The target is an anti-sigma factor antagonist from Virgisporangium.

Target sequence: MEFSITTRRLSGGVVEIVPHGEIDLETAPELRGAVDAAFAADEPALIRVDLSDVVFVDSVGISALVGGYHTAAIRGTRLVVTDPSEFVYKQLFISGVVGLFGSPRPRTPADGDTESPEPVG

Starting nanobody, numbered sequentially along the chain: QVQLVESGGGLVQPGGSLRLSCAASGFTLSGYIASWVRQAPGEGFEWVSSILPSGIAFDGDSAKGRFTTSRDDAKNTLYLQMSNLQPEDTGVYYCATLGYSSRRRPEFSWGQGTQVTVSS

Structure prediction before any mutation:
Amino acid sequence: MEFSITTRRLSGGVVEIVPHGEIDLETAPELRGAVDAAFAADEPALIRVDLSDVVFVDSVGISALVGGYHTAAIRGTRLVVTDPSEFVYKQLFISGVVGLFGSPRPRTPADGDTESPEPVG
Amino acid sequence: QVQLVESGGGLVQPGGSLRLSCAASGFTLSGYIASWVRQAPGEGFEWVSSILPSGIAFDGDSAKGRFTTSRDDAKNTLYLQMSNLQPEDTGVYYCATLGYSSRRRPEFSWGQGTQVTVSS
């Protein structure tokens, strides 16, 4: 799957960053660059990283999100993530970053019919 | 082969301390997110703490102020220093790791757990 990022500037000072594909060693620098670029014009009120089209994230990808969070926090801007799959949510949970990123809820294909592969959180 | 082995659990009185260890083999821990997760009898899993490859650590509400997570990369070992233990801290403590994507490497590992019992 080819990686890409769509960035949208919404009303209320929201910058929405939408990665597509996998966030890993090869792609994490592009995601981090998109976060940094959110500050190129005006300080955003909020950066929202929409994970709805992200199929995989690893430790490097999570580290890039944490780095982006810290960069934003230094400038007084909150960074949150939204709409992770159940699989991606598990990676966020085990990494301890769910609360950091605004406590996103995992999305489900049909609003609640998909179970986690295991009950271990 | 990849393996995580927790140790250091045991029986301790309320207010006591324990140091848990998680020895990693078959991979180098420093490139991984490393976490402590616990499970009380009959309960779901509760995230306790994590440490990122950068060294940044995050603690859960139950661990705040009482537990310290650290990593010794030379020994390939994750630690959890627990103090002021209370009965609600009783459970099995697991370490878990999340690595980076590779077509030749597993990216997620967990251990067998070590029992911590806090009782008078």
């Amino acid at each position: 799957m080819e990686f890409s990022i769509t960035t949208r500037r919404l009303s209320g000072g929201v910058v929405e960053i939408v990665p597509h594909g996998e966030i890993d060693l090869e792609t994490a620098p592009e995601l981090r660059g998109a976060v940094d670029a959110a500050f190129a014009a005006d300080e955003p009120a909020l950066i929202r990283v929409d994970l709805s089209d992200v199929v995989f994230v690893d430790s490097v990808g999570i580290s890039a999100l944490v780095g982006g969070y810290h960069t934003a926090a230094i400038r007084g801007t909150r960074l949150v993530v939204t709409d992770p799959s159940e699989f991606v949510y598990k990676q966020l949970f085990i990494s301890g970053v769910v609360g950091l990123f605004g406590s996103p809820r995992p999305r489900t294909p049909a609003d609640g019919d998909t179970e986690s592969p295991e009950p271990v959180g | 082969q990849v393996q995580l082995v927790e140790s250091g659990g045991g029986l301790v009185q309320p207010g006591g301390s324990l140091r848990l260890s998680c020895a990693a083999s078959g991979f180098t821990l420093s490139g991984y997110i490393a976490s402590w997760v616990r499970q009380a009898p009959g309960e779901g899993f509760e995230w306790v703490s994590s440490i990122l490859p950068s060294g940044i650590a995050f603690d859960g509400d139950s661990a705040k102020g009482r537990f310290t997570t650290s990593r010794d990369d030379a020994k390939n070992t994750l630690y959890l220093q627990m103090s002021n233990l209370q009965p609600e801290d009783t459970g099995v403590y697991y370490c878990a790791t999340l690595g980076y994507s590779s077509r030749r490497r597993p990216e997620f590992s967990w251990g067998q757990g070590t029992q911590v019992t806090v009782s008078s």

All structures and binding effects here are computed rather than measured, so they may be mistaken.

The first step is I56→L/Y100→S/E107→V. In the starting binder, I56 in CDR2 grazes the target's H70. In CDR3, Y100 rests against the target's D58, and E107 has no lasting contact. Predicted binding is improved, and all three swaps are kept. L56 now sits against H70, S100 makes a backbone hydrogen bond to the target's S59, and V107 still has no steady partner. Either new contact could help, but the effects of the swaps cannot be separated.

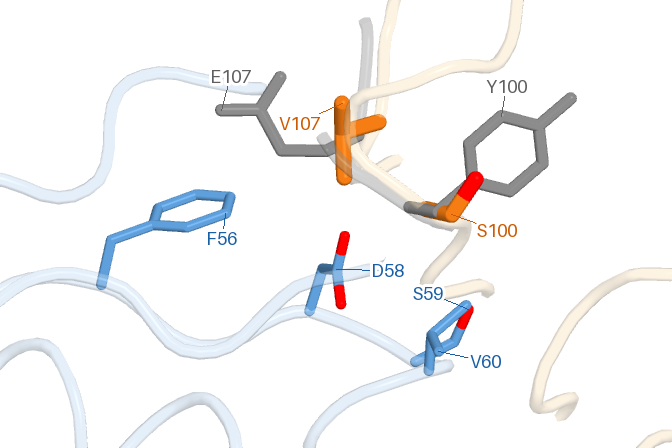
Y100→S and E107→V near target F56, D58, S59 and V60, with old side chains in gray, new ones in orange and target residues in blue. Here and below, any dashes link polar atoms that lie close in one sampled model; the discussion ignores those that don't recur across predictions.

Next comes G31→A/S109→Y. G31 in CDR1 only brushes the target's S59, and S109 in CDR3 makes no regular contact. Predicted binding is essentially unchanged, and neither swap is adopted. A31 and Y109 engage the target no more than their predecessors did, while the binder's F58 trades target L100 for V97. Both swapped positions seem peripheral.

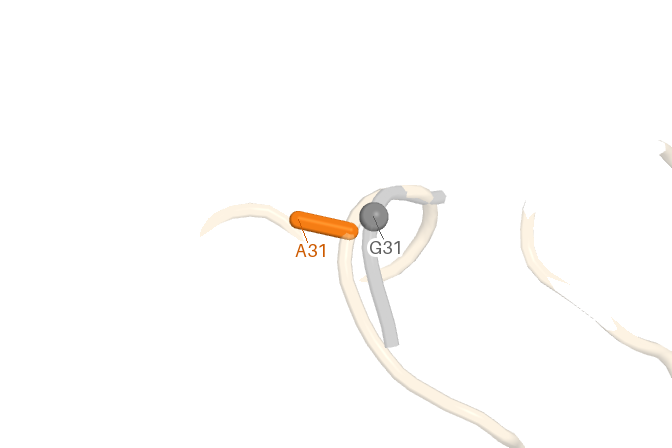
G31→A, with no target residue close enough to draw.

S35→K changes a CDR1 serine that lies against the target's I94 and hydrogen bonds to its backbone. The variant is expected to be a far weaker binder and is discarded. It cannot be placed reliably on the target. Serine's short hydroxyl reaches the backbone while taking little room, whereas lysine probably crowds the site and buries a charge.

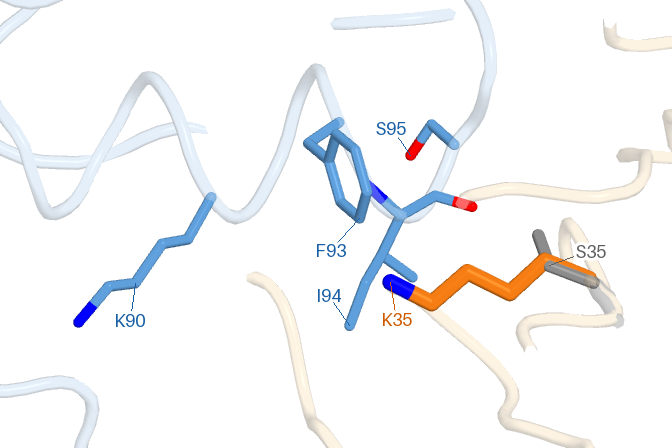
S35→K laid onto the earlier design's pose, near target K90, F93, I94 and S95.

F58→L alters a CDR2 residue whose ring leans on the target's V66 and L100. This swap is expected to enhance affinity and joins the best design so far. L58 only skims target S95, G96 and V97, but the binder's V107 now meets target F56. A smaller hydrophobic side chain may let the whole nanobody settle more favorably.

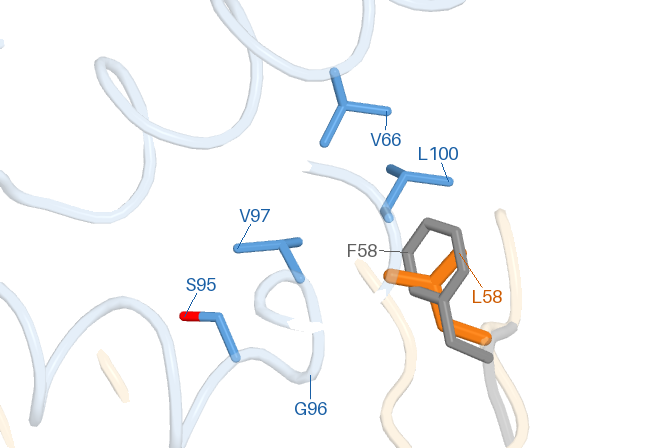
F58→L beside target V66, S95, G96, V97 and L100.

The following step tries L58→I/S100→A. L58 lightly contacts the target's S95 through V97, and S100 has its backbone hydrogen bond to target S59. The pair ranks worse than the best design so far and is dropped. A100 keeps the bond, but I58 no longer reaches S95, and the binder's L98 loses target D58. Isoleucine branches closer to the backbone than leucine and may fit less well, though the missing serine hydroxyl could also matter.

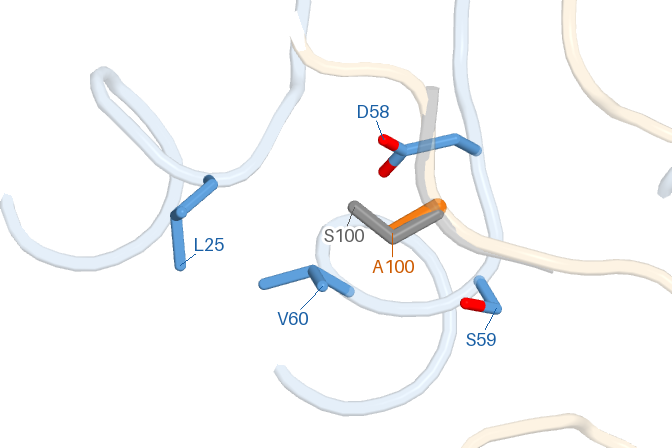
S100→A near target L25, D58, S59 and V60.

L98→H replaces a CDR3 leucine nestled against the target's D58, S59 and Q91. Predicted binding is reduced, so leucine stays. H98 hydrogen bonds to Q91 but gives up the other two partners. The binder's P106 gains target F87, while its A96, S100 and S101 lose contacts with I94, S59 and F56, respectively. One new polar bond apparently cannot compensate for disturbing the loop's fit.

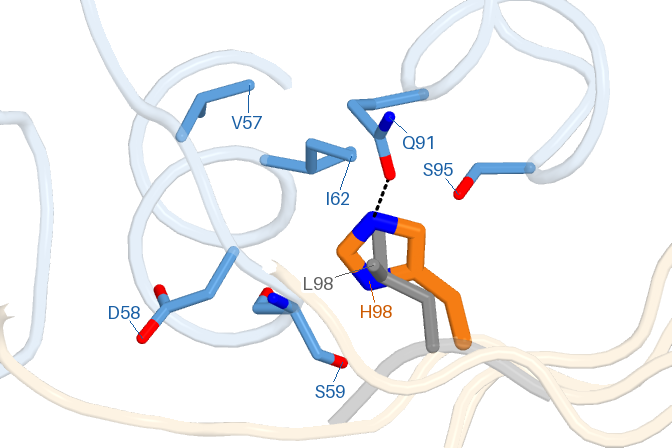
L98→H among target D58, S59, I62, Q91 and S95.

Now three swaps arrive together, L58→V/S100→D/F108→G. L58 skims the target's S95 through V97, S100 bonds to target S59, and F108 in CDR3 by now only grazes target Q91. The combination ranks far worse and is set aside. No dependable model of the complex emerges. Aspartate could be repelled by the target's D58, glycine could loosen CDR3, and valine could fit poorly, but this step cannot distinguish these possibilities.

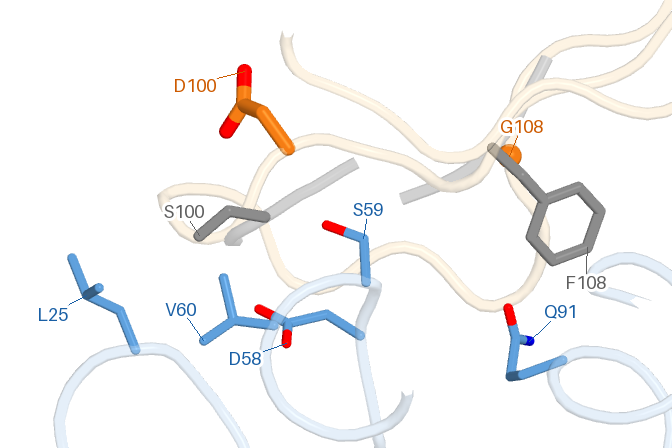
S100→D and F108→G laid onto the earlier design's pose, near target L25, D58, S59, V60 and Q91.

F108→T changes that same phenylalanine alone, a large residue with only a faint contact to the target's Q91. The result is expected to be a stronger binder and becomes the best design so far. T108 lightly touches both Q91 and I94 of the target. The ring is evidently dispensable, although so small a change in contacts does not really explain the gain.

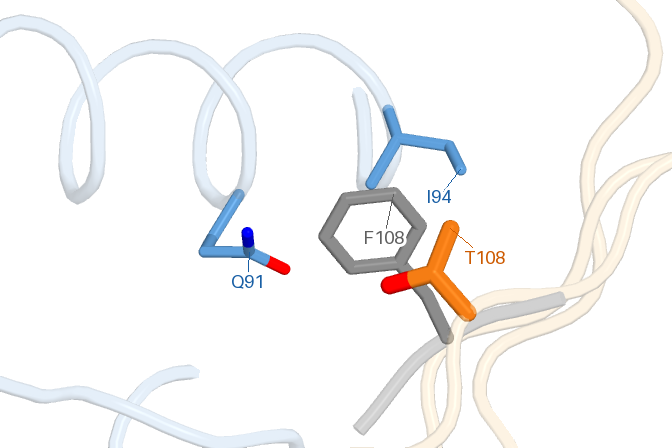
F108→T beside target Q91 and I94.

With L98→Q, attention returns to the leucine set against the target's D58, S59 and Q91. The swap is expected to reduce affinity sharply and is not kept. Q98 is left with just a hydrogen bond to Q91. The binder's F45 loses target F93, and its G99 loses a hydrogen bond to S59. New salt bridges from binder R103 to target E22 and D24 do not make up the difference. As with histidine, the likely lesson is that leucine's nonpolar shape seats the loop better than a hydrogen-bonding side chain does.

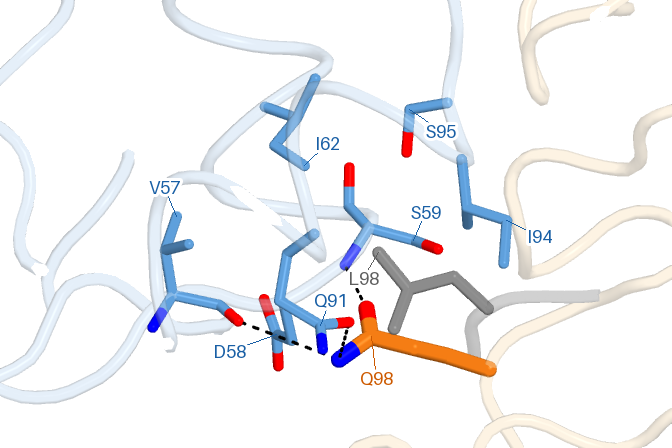
L98→Q among target D58, S59, I62, Q91, I94 and S95.

S50→D swaps a CDR2 serine that hydrogen bonds to the backbone of the target's S95. Predicted binding is greatly reduced, and serine is retained. The variant finds no trustworthy position on the target. A hydroxyl can donate a hydrogen bond to a backbone carbonyl, which a charged aspartate cannot do, and shielding that charge from water would probably add to the cost.

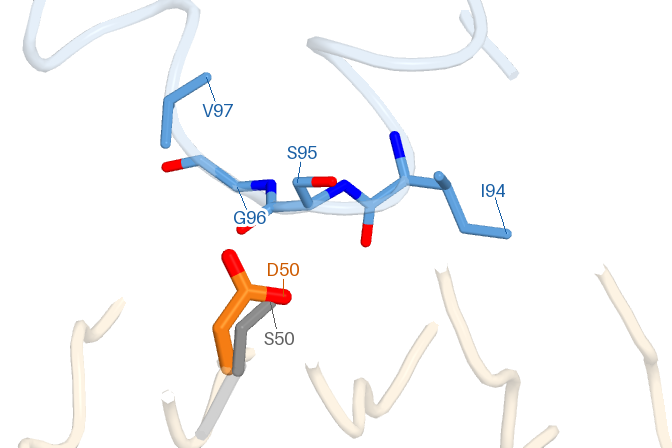
S50→D laid onto the earlier design's pose, near target I94, S95, G96 and V97.

Another step combines S30→R/I33→L/R105→G. S30 in CDR1 and R105 in CDR3 have no steady partners, while I33 in CDR1 fits against the target's S59, I62 and S95. This version is expected to be a weaker binder and is left behind. R30 and G105 also stay clear of the target. L33 keeps I62 and S95 but loses S59, as does the binder's S100, although binder S35 gains side-chain contact with target I94. The altered shape at 33 is a plausible cause, but it is not tested alone.

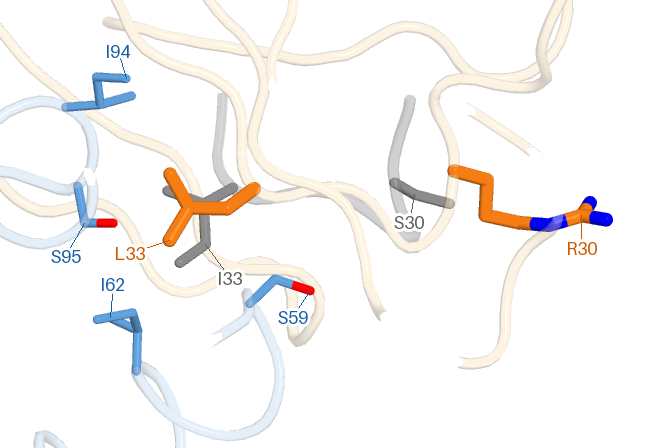
I33→L and S30→R, with target S59, I62, I94 and S95.

A57→T modifies a CDR2 residue with no persistent target contact. It ranks about the same, so the best design so far keeps alanine. Threonine finds no partner either, suggesting that this side chain has little role in the interface.

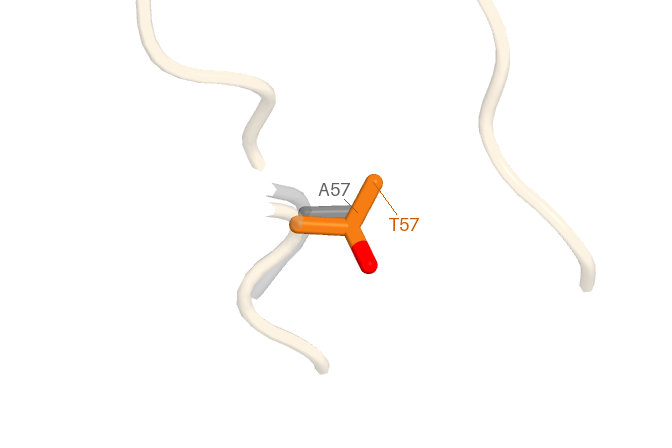
A57→T, with no target residue near enough to be shown.

Next is I33→F/S35→D/L56→H. I33 contacts the target's S59, I62 and S95, S35 bonds to the backbone of target I94, and L56 now only brushes target V66 and H70. Together the swaps are expected to reduce affinity severely, and none is carried forward. The binding arrangement becomes too uncertain to read contacts from. Aspartate at 35 is a suspect, given how a charge fared there earlier, but a bulky ring at 33 or the histidine could also contribute.

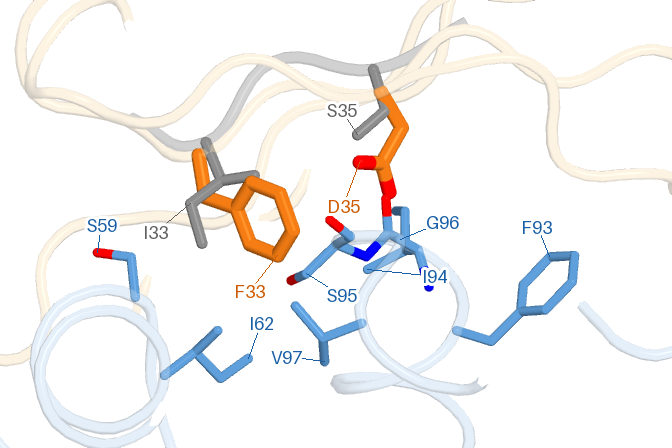
I33→F and S35→D laid onto the earlier design's pose, near target S59, I62 and F93 through V97.

L52→N/S101→K changes a CDR2 leucine resting on the target's V66 and a CDR3 serine with a backbone hydrogen bond to target D58. The variant ranks worse and is not taken up. K101 keeps that bond, lies against target F56 and D24, and forms salt bridges with E22 and D24. Binder S35, V107 and T108 gain contacts too. However, N52 has no steady partner, and binder I33 loses target I62. The lost hydrophobic contacts may outweigh the salt bridges, which often contribute little when exposed to water. The effect of lysine alone remains unknown.

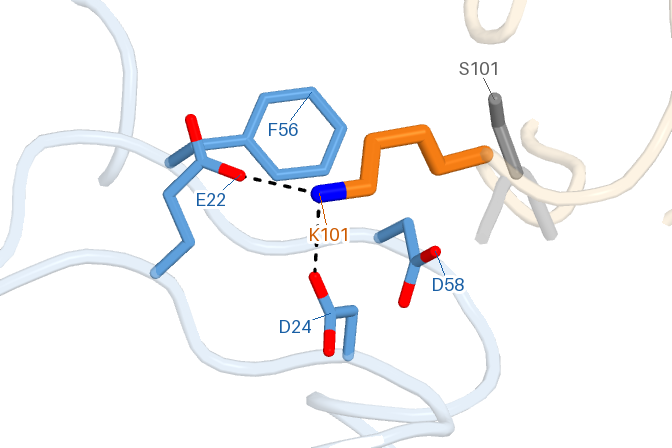
S101→K near target E22, D24, F56 and D58.

In L58→E/G99→F, the leucine is the one skimming the target's S95 through V97, and the glycine, in CDR3, hydrogen bonds through its backbone to target S59. Predicted binding is much reduced, and both swaps are dropped. E58 grazes target H70, G96 and L100. F99 keeps the bond between backbones but loses the other link to S59. Binder I33 and L98 gain backbone bonds to S59, while S100 loses its own. A ring replacing glycine may distort the loop, and glutamate may suit its largely nonpolar surroundings poorly.

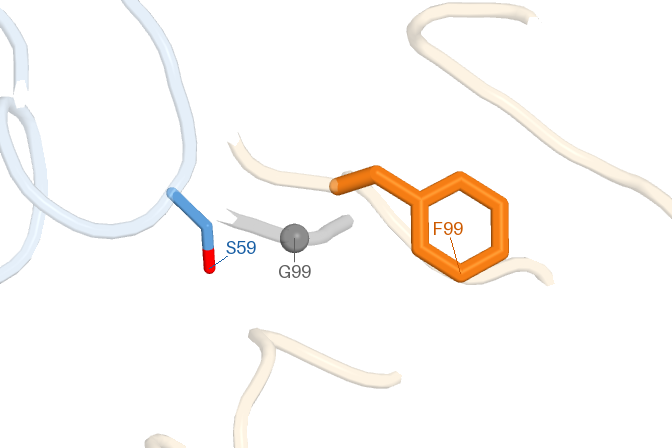
G99→F beside target S59.

T97→I/L98→R alters neighbors in CDR3. T97 has a faint contact with the target's I94, and L98 sits against target D58, S59 and Q91. The pair is expected to make a much weaker binder and is rejected. The model cannot settle on a convincing complex. Arginine might seem a natural partner for D58, yet the result is consistent with the earlier polar replacements of L98. A contribution from I97 cannot be excluded.

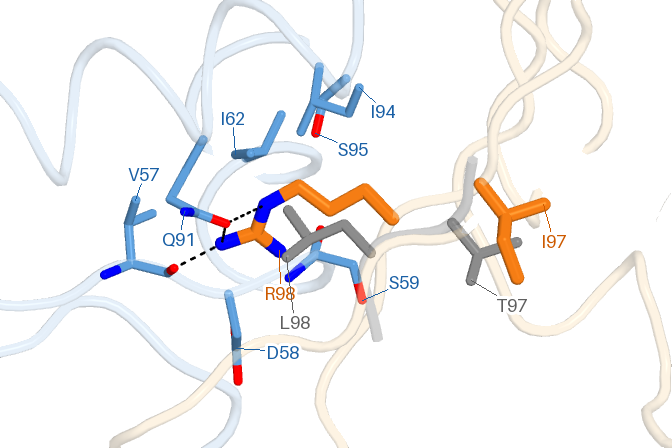
L98→R and T97→I laid onto the earlier design's pose, near target D58, S59, Q91, I94 and S95.

L58→V is now tried alone, shortening the leucine that lightly contacts the target's S95, G96 and V97. It ranks far worse, so L58 remains. Valine retains only a glancing contact with G96. The drop is larger than such light contacts would suggest, but leucine may offer the right reach, with phenylalanine too bulky and valine too short. This swap could also account for much of the loss with L58→V/S100→D/F108→G.

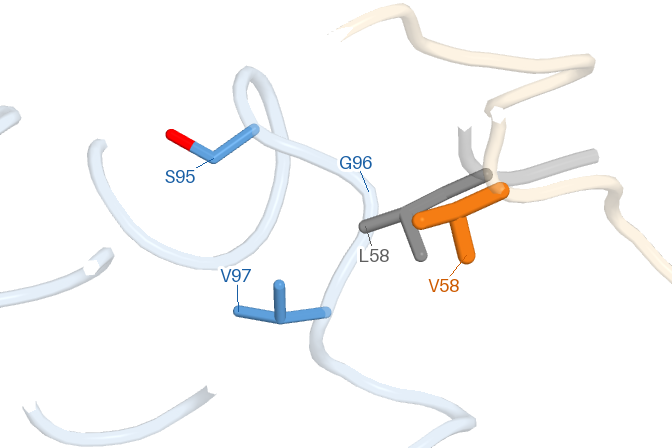
L58→V beside target S95, G96 and V97.

P53→L/R103→S replaces a CDR2 proline that grazes the target's S63 and a CDR3 arginine with no stable contact. Predicted binding is improved, and both swaps are kept. L53 reaches over to rest on target S59, while S103 stays unengaged. The added contact is a reasonable explanation, though removing the proline's backbone constraint or the arginine's charge could also help.

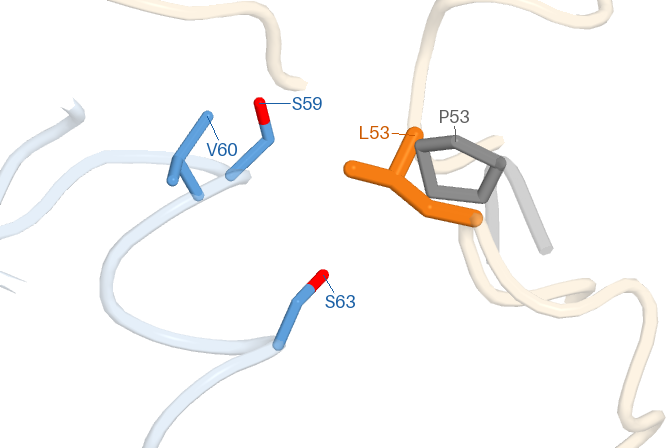
P53→L near target S59, V60 and S63.

That design is the best overall, carrying P53→L/I56→L/F58→L/Y100→S/R103→S/E107→V/F108→T. It is expected to be a far stronger binder than the starting nanobody, and its interface is modelled with confidence.

Final sequence: QVQLVESGGGLVQPGGSLRLSCAASGFTLSGYIASWVRQAPGEGFEWVSSILLSGLALDGDSAKGRFTTSRDDAKNTLYLQMSNLQPEDTGVYYCATLGSSSSRRPVTSWGQGTQVTVSS

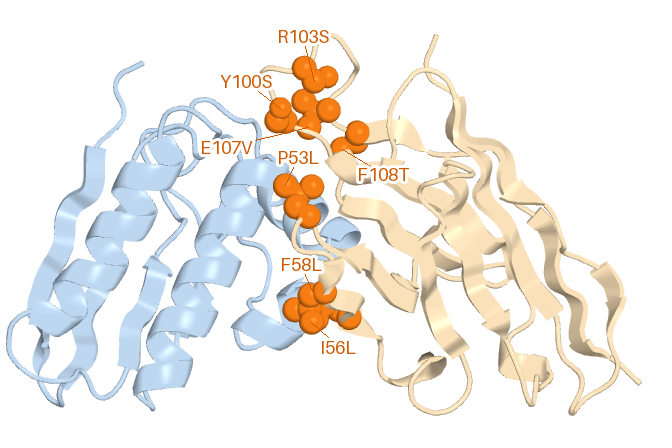
The final complex, with the target in pale blue, the binder in pale orange and the side chains that differ from the start as orange spheres.

The predictions favor a binder that grips two parts of this target. Around target F56, D58 and S59, the binder's G99, S100 and S101 supply backbone hydrogen bonds, supported by nonpolar contacts from I33, L53, L98 and V107. Small residues appear to suit 99 and 100, and leucine is preferred at 98, where it also reaches target Q91. Along target F93 through G96, the serines at binder 35 and 50 bond to the backbone, surrounded by the framework aromatics F45, W47 and W110. Between these regions, binder I33 and L52 cover target I62 and V66, and both seem worth preserving. Leucine is the favored fit at binder 58, and threonine is preferred to phenylalanine at 108.

The predictions argue against charges at binder 35 or 50, polar side chains at 98, and shortening L58. They give no support to trading hydrophobic contacts for salt bridges with target E22 and D24, and show little response to the swaps tried at binder 31, 57 and 109. Overall, they favor well-fitted aliphatic side chains alongside small residues that can approach the target's backbone.